# Design review: an antibody Fv against a DUF1059 domain-containing protein

The starting antibody covered an exposed β-strand, the helical segments beside it and an acidic spot on another strand. Its target was a DUF1059 domain-containing protein from Pseudomonadota. All structures were computer models, and every effect on binding was predicted from them rather than measured.

Target sequence: MPSFNVRFIKTVCDDTGHEHRACQAAFKVDAASLSAAAQQAESDFCKQKGVRDWTIFADAMELRAPPALSPAWGGEHQFG

Starting Fv: VH: QVQLVQSGAEVKKPGASVKVSCKGSGYTFASYDMHWVRQAPGQRLEWIGEIKPRSGVAKYNQKFKGRVTLTVDISASTAYMELSSLRSEDTAVYYCARQTGEIGIDIWGQGTLVTVSS VL: DVVMTQSPLSLPVTPGEPASISCRSSQSNLAEMIIYPLNWYLQKPGQSPQLLIYGTKKQYSGVPDRFSGSGSGTDFTLKISRVEAEDVGVYYCMQEDGSTVTFGQGTKVEIK

Here is the predicted structure of the unmutated complex.
């Protein structure tokens, strides 16, 4: 089963007004698909943060596929 | 009763500039980022940029960088969008829209029609 | 480069029936996928857009309960449990990444 690296990111402003991307949590998720990996990571993040909605603590969920599967996962998949 | 009220319709020639105003009321103007979005006839919504009122820092859609300037006047609770070097394809309805941090864009102005014709 | 693709582009409906609109976000980077929360807007004829759903599934204040949102990965859905005549217009999905705001191409909902 493929292993996905998943990071939950929040964009924050520093003291000078510049935006930075801060990692809120990171997970390794074994899943059969990207969609399954995202669902599992969302559940894990929500459990870790004690919430039901991951968007309370993050603005984005970044998933990186295993290198061996990146070009081939789901054929010519473009997200969206 | 949050409201964004925009300036009236404009007719411009190619090469001219237009400045659209957007006055906010019913909320603390400086606390919310302001977006500008346009819609050409029969087309999708197209994001132009956003401005943070307190810092005056703006971000722009790269398509418009160099032709668009976003500004605010906090004391007048008014945001401005200026688009220069107008072309016929800039004919559109231009909207201002307020952003609430957790919600995103929530309140829109009524729109300002800008017509660019030779 | 986020691309927002809506389906269908035209949706004729009968009042009282359910309706469903899909939105998919795609990116050119095949090695990395980024999932953002998604908003839904309705633009009624002759009006400005109005927010319906934010954060993928959260109902905006004053929006009727018949509107609901969901998402799985980069696939998102707006459902109208029972369409009313006042629900006609163009529905847009929208995401804000760290740099830009991107709208879908719109789904026109109209009475059959």
């Amino acid at each position: 089963m493929p292993s996905f690296n998943v990071r939950f990111i929040k964009t924050v402003c520093d003291d000078t007004g510049h935006e930075h991307r801060a990692c809120q949590a990171a997970f390794k998720v074994d899943a059969a698909s990207l969609s399954a990996a995202a669902q599992q990571a969302e559940s894990d993040f929500c459990k870790q943060k004690g919430v039901r909605d991951w968007t309370i603590f993050a603005d984005a969920m970044e998933l990186r596929a295993p290198p061996a599967l990146s070009p081939a996962w789901g054929g010519e998949h473009q997200f969206g | 009763q949050v409201q964004l009220v925009q300036s009236g319709a404009e007719v411009k020639k190619p090469g001219a500039s237009v400045k659209v105003s957007c006055k906010g009321s019913g909320y603390t103007f400086a606390s919310y980022d302001m977006h500008w979005v346009r819609q050409a006839p029969g087309q999708r919504l197209e994001w132009i940029g956003e401005i943070k009122p307190r810092s005056g820092v703006a971000k722009y859609n790269q398509k418009f960088k160099g032709r668009v300037t976003l500004t605010v006047d906090i004391s007048a609770s008014t945001a401005y969008m200026e688009l220069s070097s107008l072309r016929s394809e800039d004919t559109a309805v231009y909207y201002c829209a307020r952003q609430t941090g957790e919600i995103g864009i929530d309140i829109w102005g009524q729109g300002t029609l800008v017509t660019v014709s030779s | 480069d986020v691309v927002m693709t809506q389906s269908p582009l035209s949706l004729p409906v009968t009042p009282g029936e359910p309706a469903s609109i899909s939105c998919r976000s795609s990116q050119s980077n095949l090695a990395e996928m980024i999932i953002y929360p998604l908003n839904w807007y309705l633009q009624k004829p002759g009006q400005s857009p109005q927010l319906l759903i934010y954060g993928t599934k959260k109902q905006y204040s004053g929006v009727p309960d018949r509107f609901s949102g969901s998402g799985s990965g980069t696939d998102f859905t707006l459902k109208i449990s029972r369409v009313e005549a006042e629900d006609v217009g163009v529905y847009y999905c929208m995401q804000e990444d760290g740099s830009t705001v991107t709208f879908g191409q719109g789904t026109k909902v109209e009475i059959k």

Antibody residues are labelled HC (heavy chain) or LC (light chain), and unlabelled residues belong to the target. Numbering is sequential along each chain.

In the starting model, CDR-L1 lay along the exposed strand, with backbone hydrogen bonds from LC Met33 to Leu63 and from LC Ile35 to Met61. Salt bridges joined HC Lys52 and HC Lys59 to Glu19, and LC Lys58 to Asp53. Each variant was made from and compared with the parent, the best design up to that point.

## LC p.Leu30Ile

LC Leu30 in CDR-L1, which grazed Ser70 and Trp73, became isoleucine. Computed binding was essentially unchanged, and the parent was kept. The isoleucine found no lasting partner, suggesting that the original contacts contributed little.

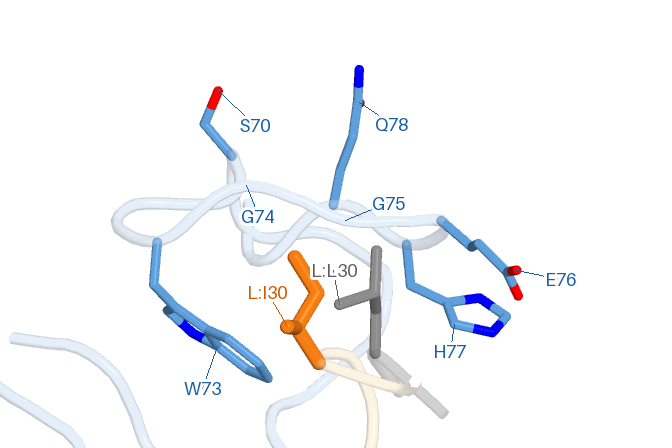
LC p.Leu30Ile near Ser70 and Trp73, with the old side chain gray, the new one orange and target residues blue. These views use one predicted model apiece and draw its polar contacts as dashes; the text counts only contacts that most of the models share.

## LC p.Lys57Glu

Glutamate replaced LC Lys57, a CDR-L2 residue in light contact with Arg52. The mutation was predicted to impair binding and was dropped. No reliable bound arrangement emerged, so repulsion from nearby Asp53 was only a possible explanation.

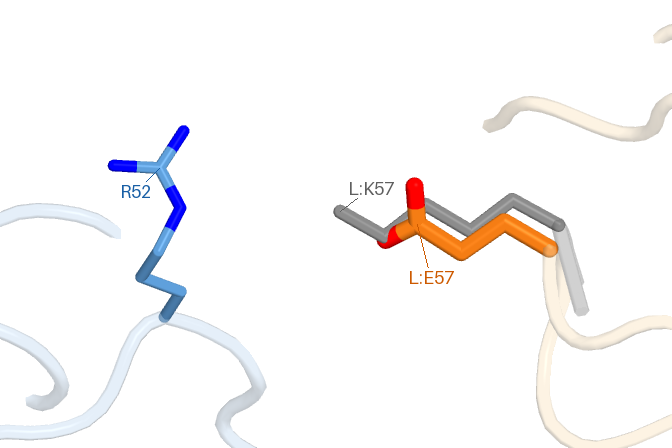
LC p.Lys57Glu beside Arg52.

## LC p.Ile35Leu + LC p.Tyr36Ile + LC p.Gly98Asp

This variant altered LC Ile35, which packed against Met61 and Leu63, LC Tyr36, which rested on Ala60, and LC Gly98 in CDR-L3, which skimmed Glu19. Computed binding went down, and the parent stayed. The complex could not be modelled with confidence. Disturbed strand packing or a new acid near Glu19 could each have been responsible.

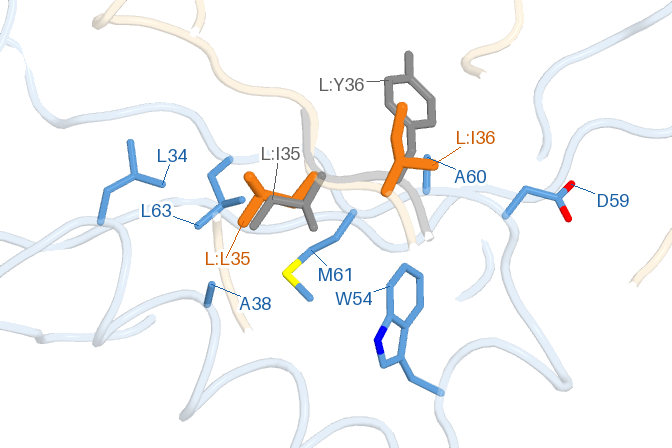
LC p.Ile35Leu + LC p.Tyr36Ile with Ala60, Met61 and Leu63.

## HC p.Glu102Asp + LC p.Ala31Tyr

HC Glu102 in CDR-H3, which had no regular partner, was shortened, while LC Ala31, at the fringe of Leu63, Arg64 and Ala65, gained an aromatic ring. The pair gave a predicted gain, and this variant became the parent. HC Asp102 formed a salt bridge with Lys10, whereas LC Tyr31 kept the same faint contacts. The shorter acid may have positioned its charge better, though neither mutation was tested alone.

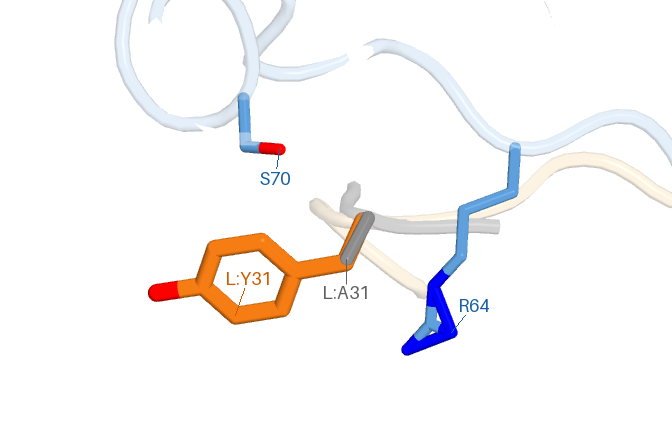
LC p.Ala31Tyr near Arg64 and Ser70.

## HC p.Val57His + LC p.Tyr31Trp + LC p.Ile35Leu

Larger side chains replaced HC Val57, loosely touching Thr16 and Gly17, and LC Tyr31, loosely touching Leu63 through Ala65. LC Ile35, against Met61 and Leu63, became leucine. The variant was expected to be a weaker binder and was set aside. HC His57 grazed Gly17 and His18, LC Trp31 lay against Ser70, and LC Leu35 preserved the strand interactions. These contacts did not explain the loss.

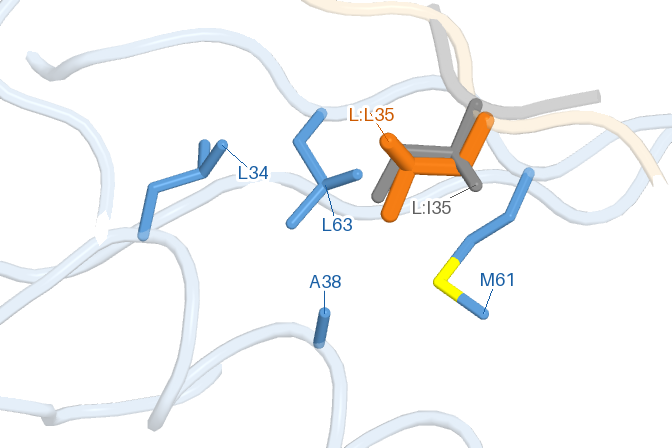
LC p.Ile35Leu among Leu34, Ala38, Met61 and Leu63.

## HC p.Lys52Tyr + HC p.Lys59Asn

Neutral residues replaced both CDR-H2 lysines that paired with Glu19, of which HC Lys52 also packed against Cys13. The result was a predicted loss, leaving the parent in place. Neither replacement held a contact. A new hydrogen bond from framework LC Ser72 to Gln39 apparently could not offset the missing charge pairing.

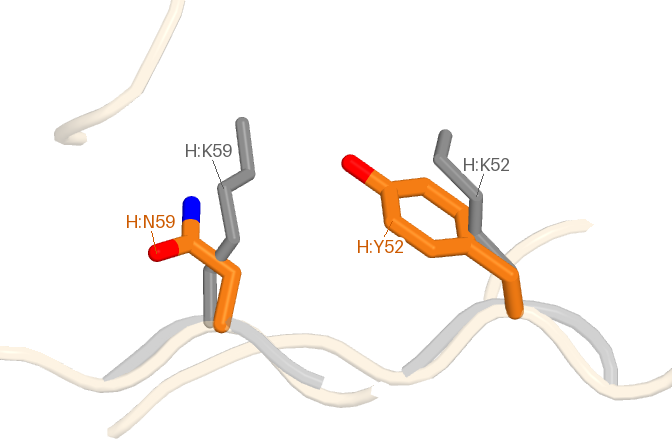
HC p.Lys52Tyr + HC p.Lys59Asn, with the old binder overlaid on the new pose and no target residue close enough to draw.

## LC p.Ile35Thr + LC p.Lys57Arg + LC p.Lys58Gly

Before these mutations, LC Ile35 contacted Met61 and Leu63, LC Lys57 had no stable partner, and LC Lys58 bonded to Asp53 and Thr55. Computed binding fell, and none was retained. In a shifted pose, LC Arg57 took over the Asp53 salt bridge and LC Tyr31 reached Ala65 and Pro71. However, LC Thr35 lost Leu63 and LC Gly58 held nothing, which probably outweighed the additions.

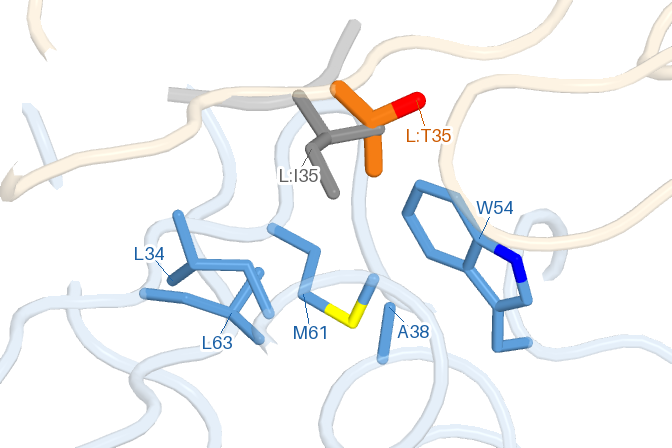
LC p.Ile35Thr with Trp54, Met61 and Leu63.

## LC p.Lys58Arg

Arginine replaced LC Lys58, the salt-bridge partner of Asp53 and hydrogen-bond partner of Thr55. This was predicted to improve binding and was carried forward. The salt bridge persisted, the Thr55 bond was absent in this model, and LC Pro37 gained packing against Asp59. Arginine's longer reach and broader charged group may have suited Asp53 better.

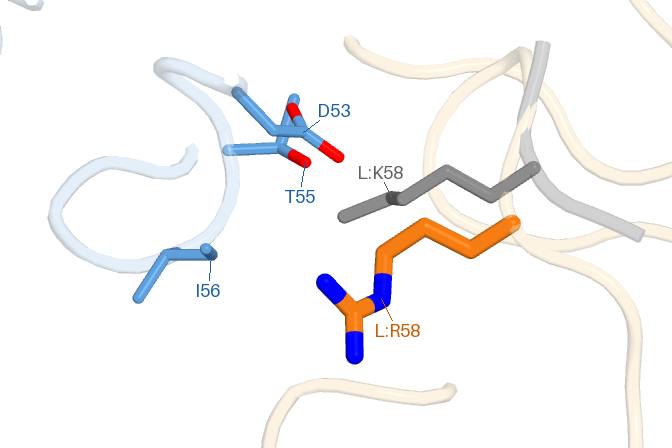
LC p.Lys58Arg beside Asp53, Thr55 and Ile56.

## HC p.Lys52Phe + HC p.Ser55Asn

Phenylalanine replaced HC Lys52, which touched Cys13 and paired with Glu19, and asparagine replaced HC Ser55, which brushed Thr16 and Gly17. A weaker binder was expected, so the parent remained. The pose moved, HC Phe52 made no lasting contact, and HC Asn55 only grazed Gly17. Losing a positive charge at Glu19 was again a plausible cause.

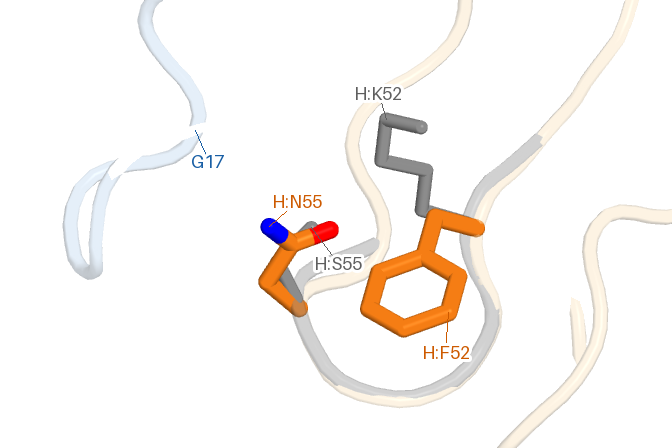
HC p.Lys52Phe + HC p.Ser55Asn near Gly17, with the old binder overlaid on the new pose.

## LC p.Gly55Leu

LC Gly55 in CDR-L2, just within reach of Asp53 and Thr55, became leucine. Computed binding went down, and glycine was kept. The leucine only brushed Thr55, while the antibody shifted and LC Pro37 lost Asp59. There was probably too little room for the added bulk.

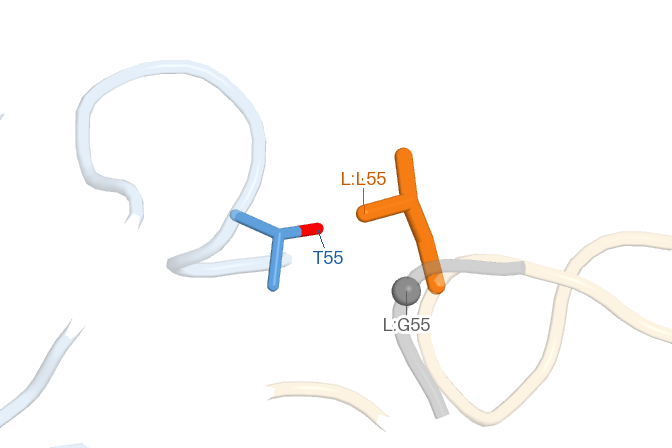
LC p.Gly55Leu next to Thr55.

## HC p.Ser55Met + LC p.Ser28Glu + LC p.Ile35Gly

Longer side chains replaced HC Ser55, lightly touching Thr16 and Gly17, and LC Ser28, which had no steady partner. LC Ile35 gave up the side chain that packed against Met61 and Leu63. The predicted loss was large, and the variant was discarded. No dependable pose was found. Glycine could have removed hydrophobic packing and loosened the paired backbone, but its effect was not isolated.

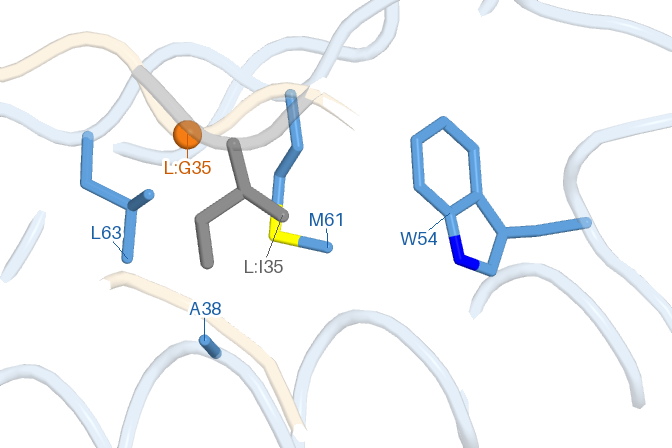
LC p.Ile35Gly with Ala38, Trp54, Met61 and Leu63.

## LC p.Gln27His

Histidine replaced LC Gln27, which had marginal contact with Glu76. Predicted binding stayed about level, and the mutation was not adopted. LC His27 made a backbone hydrogen bond with Gly80, perhaps worth little because a terminal residue tends to be mobile.

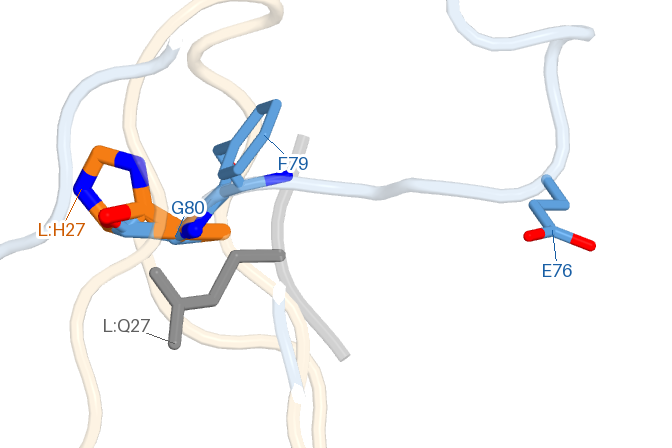
LC p.Gln27His near Glu76, Phe79 and Gly80.

## LC p.Gly55Glu

LC Gly55, at the edge of Asp53 and Thr55, became glutamate. Computed binding dropped sharply, and the parent stood. The antibody could not be placed confidently on the target. Crowding would fit both substitutions at this position, with repulsion from Asp53 possibly making glutamate costlier than leucine.

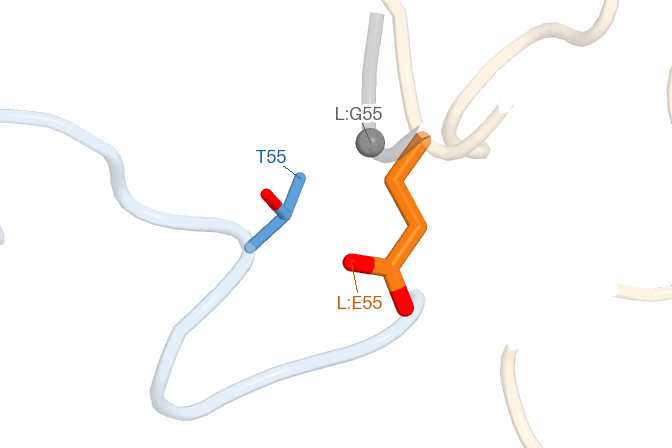
LC p.Gly55Glu next to Thr55.

## LC p.Ser28Asp + LC p.Tyr31Ser + LC p.Arg58Tyr

These mutations replaced the unengaged LC Ser28, LC Tyr31, which by now rested on Ser70, and LC Arg58, which paired with Asp53. They were predicted to impair binding severely and were dropped. LC Asp28 stayed unengaged, and LC Ser31 traded Ser70 packing for a backbone bond with Ala65. LC Tyr58 packed against and hydrogen-bonded to Asp53 but could not form a salt bridge. Both the lost charge and the lost packing may have mattered.

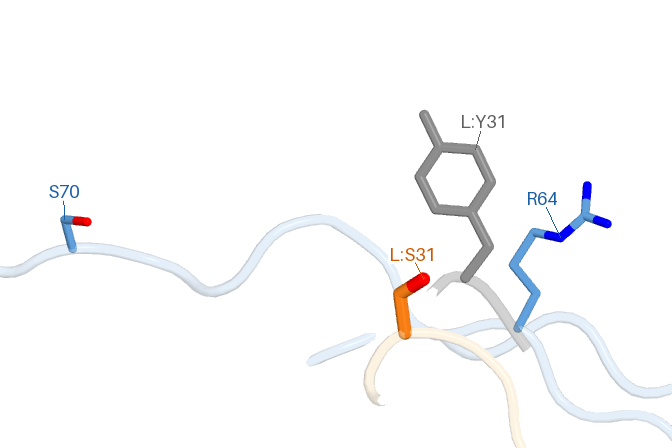
LC p.Tyr31Ser near Arg64 and Ser70.

## HC p.Ser55Asn + LC p.Asn29Ser + LC p.Glu32Tyr

Of the residues replaced here, HC Ser55 skimmed Thr16 and Gly17, LC Asn29 had no regular contact, and LC Glu32 paired with Arg64 while lying close to the like-charged Glu62. Computed binding went up, making this variant the parent.

The pose shifted, with LC Tyr32 packing against Arg64, His77, Gln78 and Phe79, and LC Ser29 against His77. LC Tyr31 added Ala65 and Pro71, and HC Arg54 hydrogen-bonded to the Asp15 backbone, while HC Asn55 remained peripheral. Relief of repulsion and broader packing against the target's C-terminal tail probably outweighed the lost salt bridge, although no single mutation could be credited.

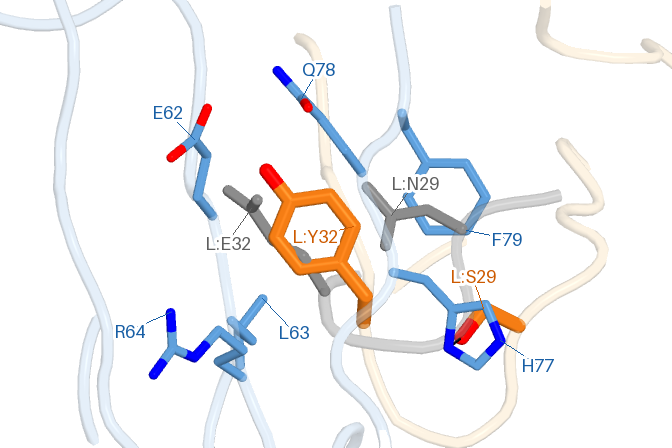
LC p.Glu32Tyr + LC p.Asn29Ser with Glu62, Arg64, His77, Gln78 and Phe79.

## LC p.Met33Leu + LC p.Arg58Thr

Leucine replaced LC Met33, which lay against Leu34 and Leu63, and threonine replaced LC Arg58, which now engaged both Asp53 and Thr55. The variant was expected to be a much weaker binder and was not kept. LC Leu33 preserved the packing and backbone bond, but LC Thr58 scarcely reached Asp53. Contacts with Asp15 and Pro71 also disappeared. Removal of the arginine's salt bridge and hydrogen bonds seemed the likelier cause.

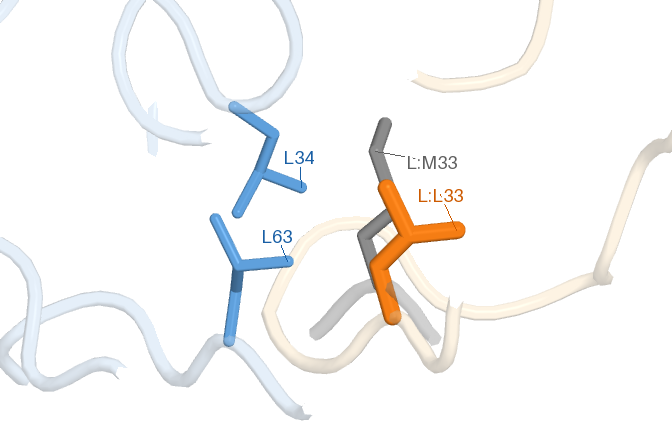
LC p.Met33Leu beside Leu34 and Leu63.

## LC p.Ile34Val

LC Ile34, in contact with Ala60, Glu62 and Phe79, was trimmed to valine. Computed binding hardly moved, and the parent was retained. Valine kept only Glu62, while LC Tyr31 lost packing against Ala65 and LC Tyr32 against Phe79. Those particular contacts appeared dispensable.

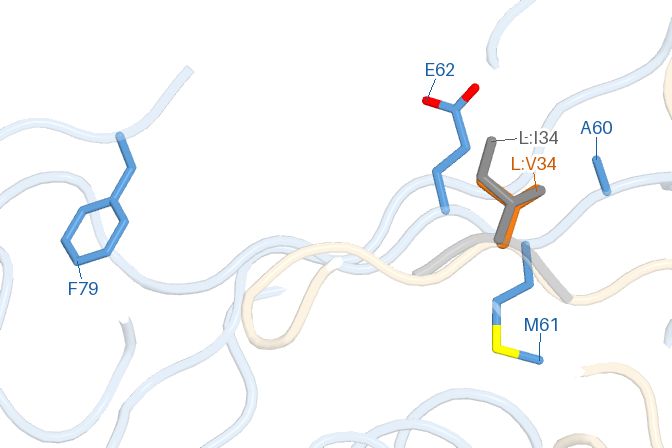
LC p.Ile34Val with Ala60, Glu62 and Phe79.

## HC p.Ala58Thr + LC p.Met33Leu + LC p.Ile34Val

This variant changed HC Ala58, which had no stable contact, LC Met33, against Leu34 and Leu63, and LC Ile34, against Ala60, Glu62 and Phe79. No clear change in binding was predicted, so the parent stayed. HC Thr58 remained unengaged, LC Leu33 kept the methionine's interactions, and LC Val34 again held only Glu62. Tolerance of LC Leu33 here supported attributing the earlier large loss to LC p.Arg58Thr.

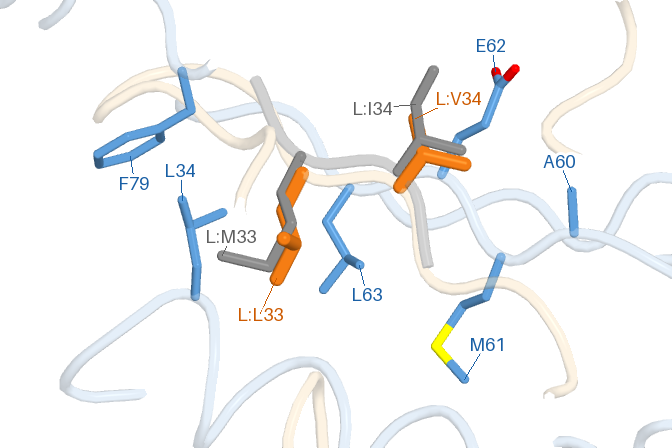
LC p.Met33Leu + LC p.Ile34Val with Leu34, Ala60, Glu62, Leu63 and Phe79.

## The resulting design

The best design carried HC p.Ser55Asn + HC p.Glu102Asp + LC p.Asn29Ser + LC p.Ala31Tyr + LC p.Glu32Tyr + LC p.Lys58Arg. It was expected to be a far stronger binder than the starting Fv, and its interface was modelled with moderate confidence.

Final Fv: VH: QVQLVQSGAEVKKPGASVKVSCKGSGYTFASYDMHWVRQAPGQRLEWIGEIKPRNGVAKYNQKFKGRVTLTVDISASTAYMELSSLRSEDTAVYYCARQTGDIGIDIWGQGTLVTVSS VL: DVVMTQSPLSLPVTPGEPASISCRSSQSSLYYMIIYPLNWYLQKPGQSPQLLIYGTKRQYSGVPDRFSGSGSGTDFTLKISRVEAEDVGVYYCMQEDGSTVTFGQGTKVEIK

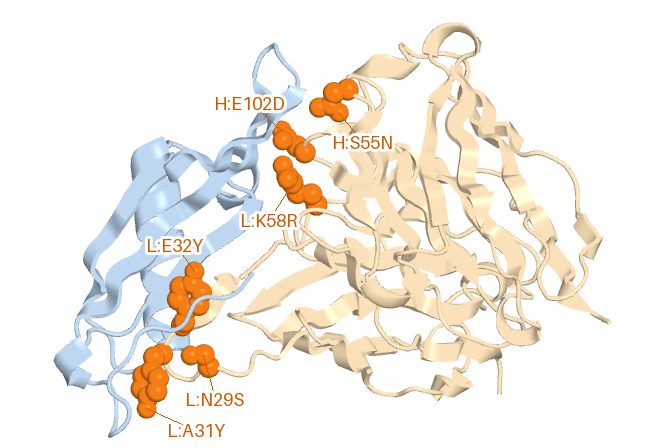
The whole final complex, with the target pale blue, the binder pale orange and side chains that differ from the start as orange spheres.

## What this target wants from a binder

The predictions favored a CDR-L1 backbone paired with Met61 and Leu63 and supported by hydrophobic side chains. Methionine or leucine served at LC 33, and isoleucine or valine at LC 34. Every variant that replaced LC Ile35 lost computed binding, although each also carried other mutations. Tyrosines at LC 31 and LC 32, with serine at LC 29, extended packing toward Pro71 and the tail, but were favored only as parts of combinations.

Around that strand, the models favored complementary charges: lysines at HC 52 and HC 59 for Glu19, aspartate at HC 102 for Lys10, and arginine at LC 58 for Asp53 and Thr55. That arginine was the only predicted gain isolated by a single mutation.

The predictions argued against neutralizing the partners of Glu19 or Asp53, placing an acid at LC 55 or LC 57, and adding bulk at LC 55, where glycine remained the preferred residue.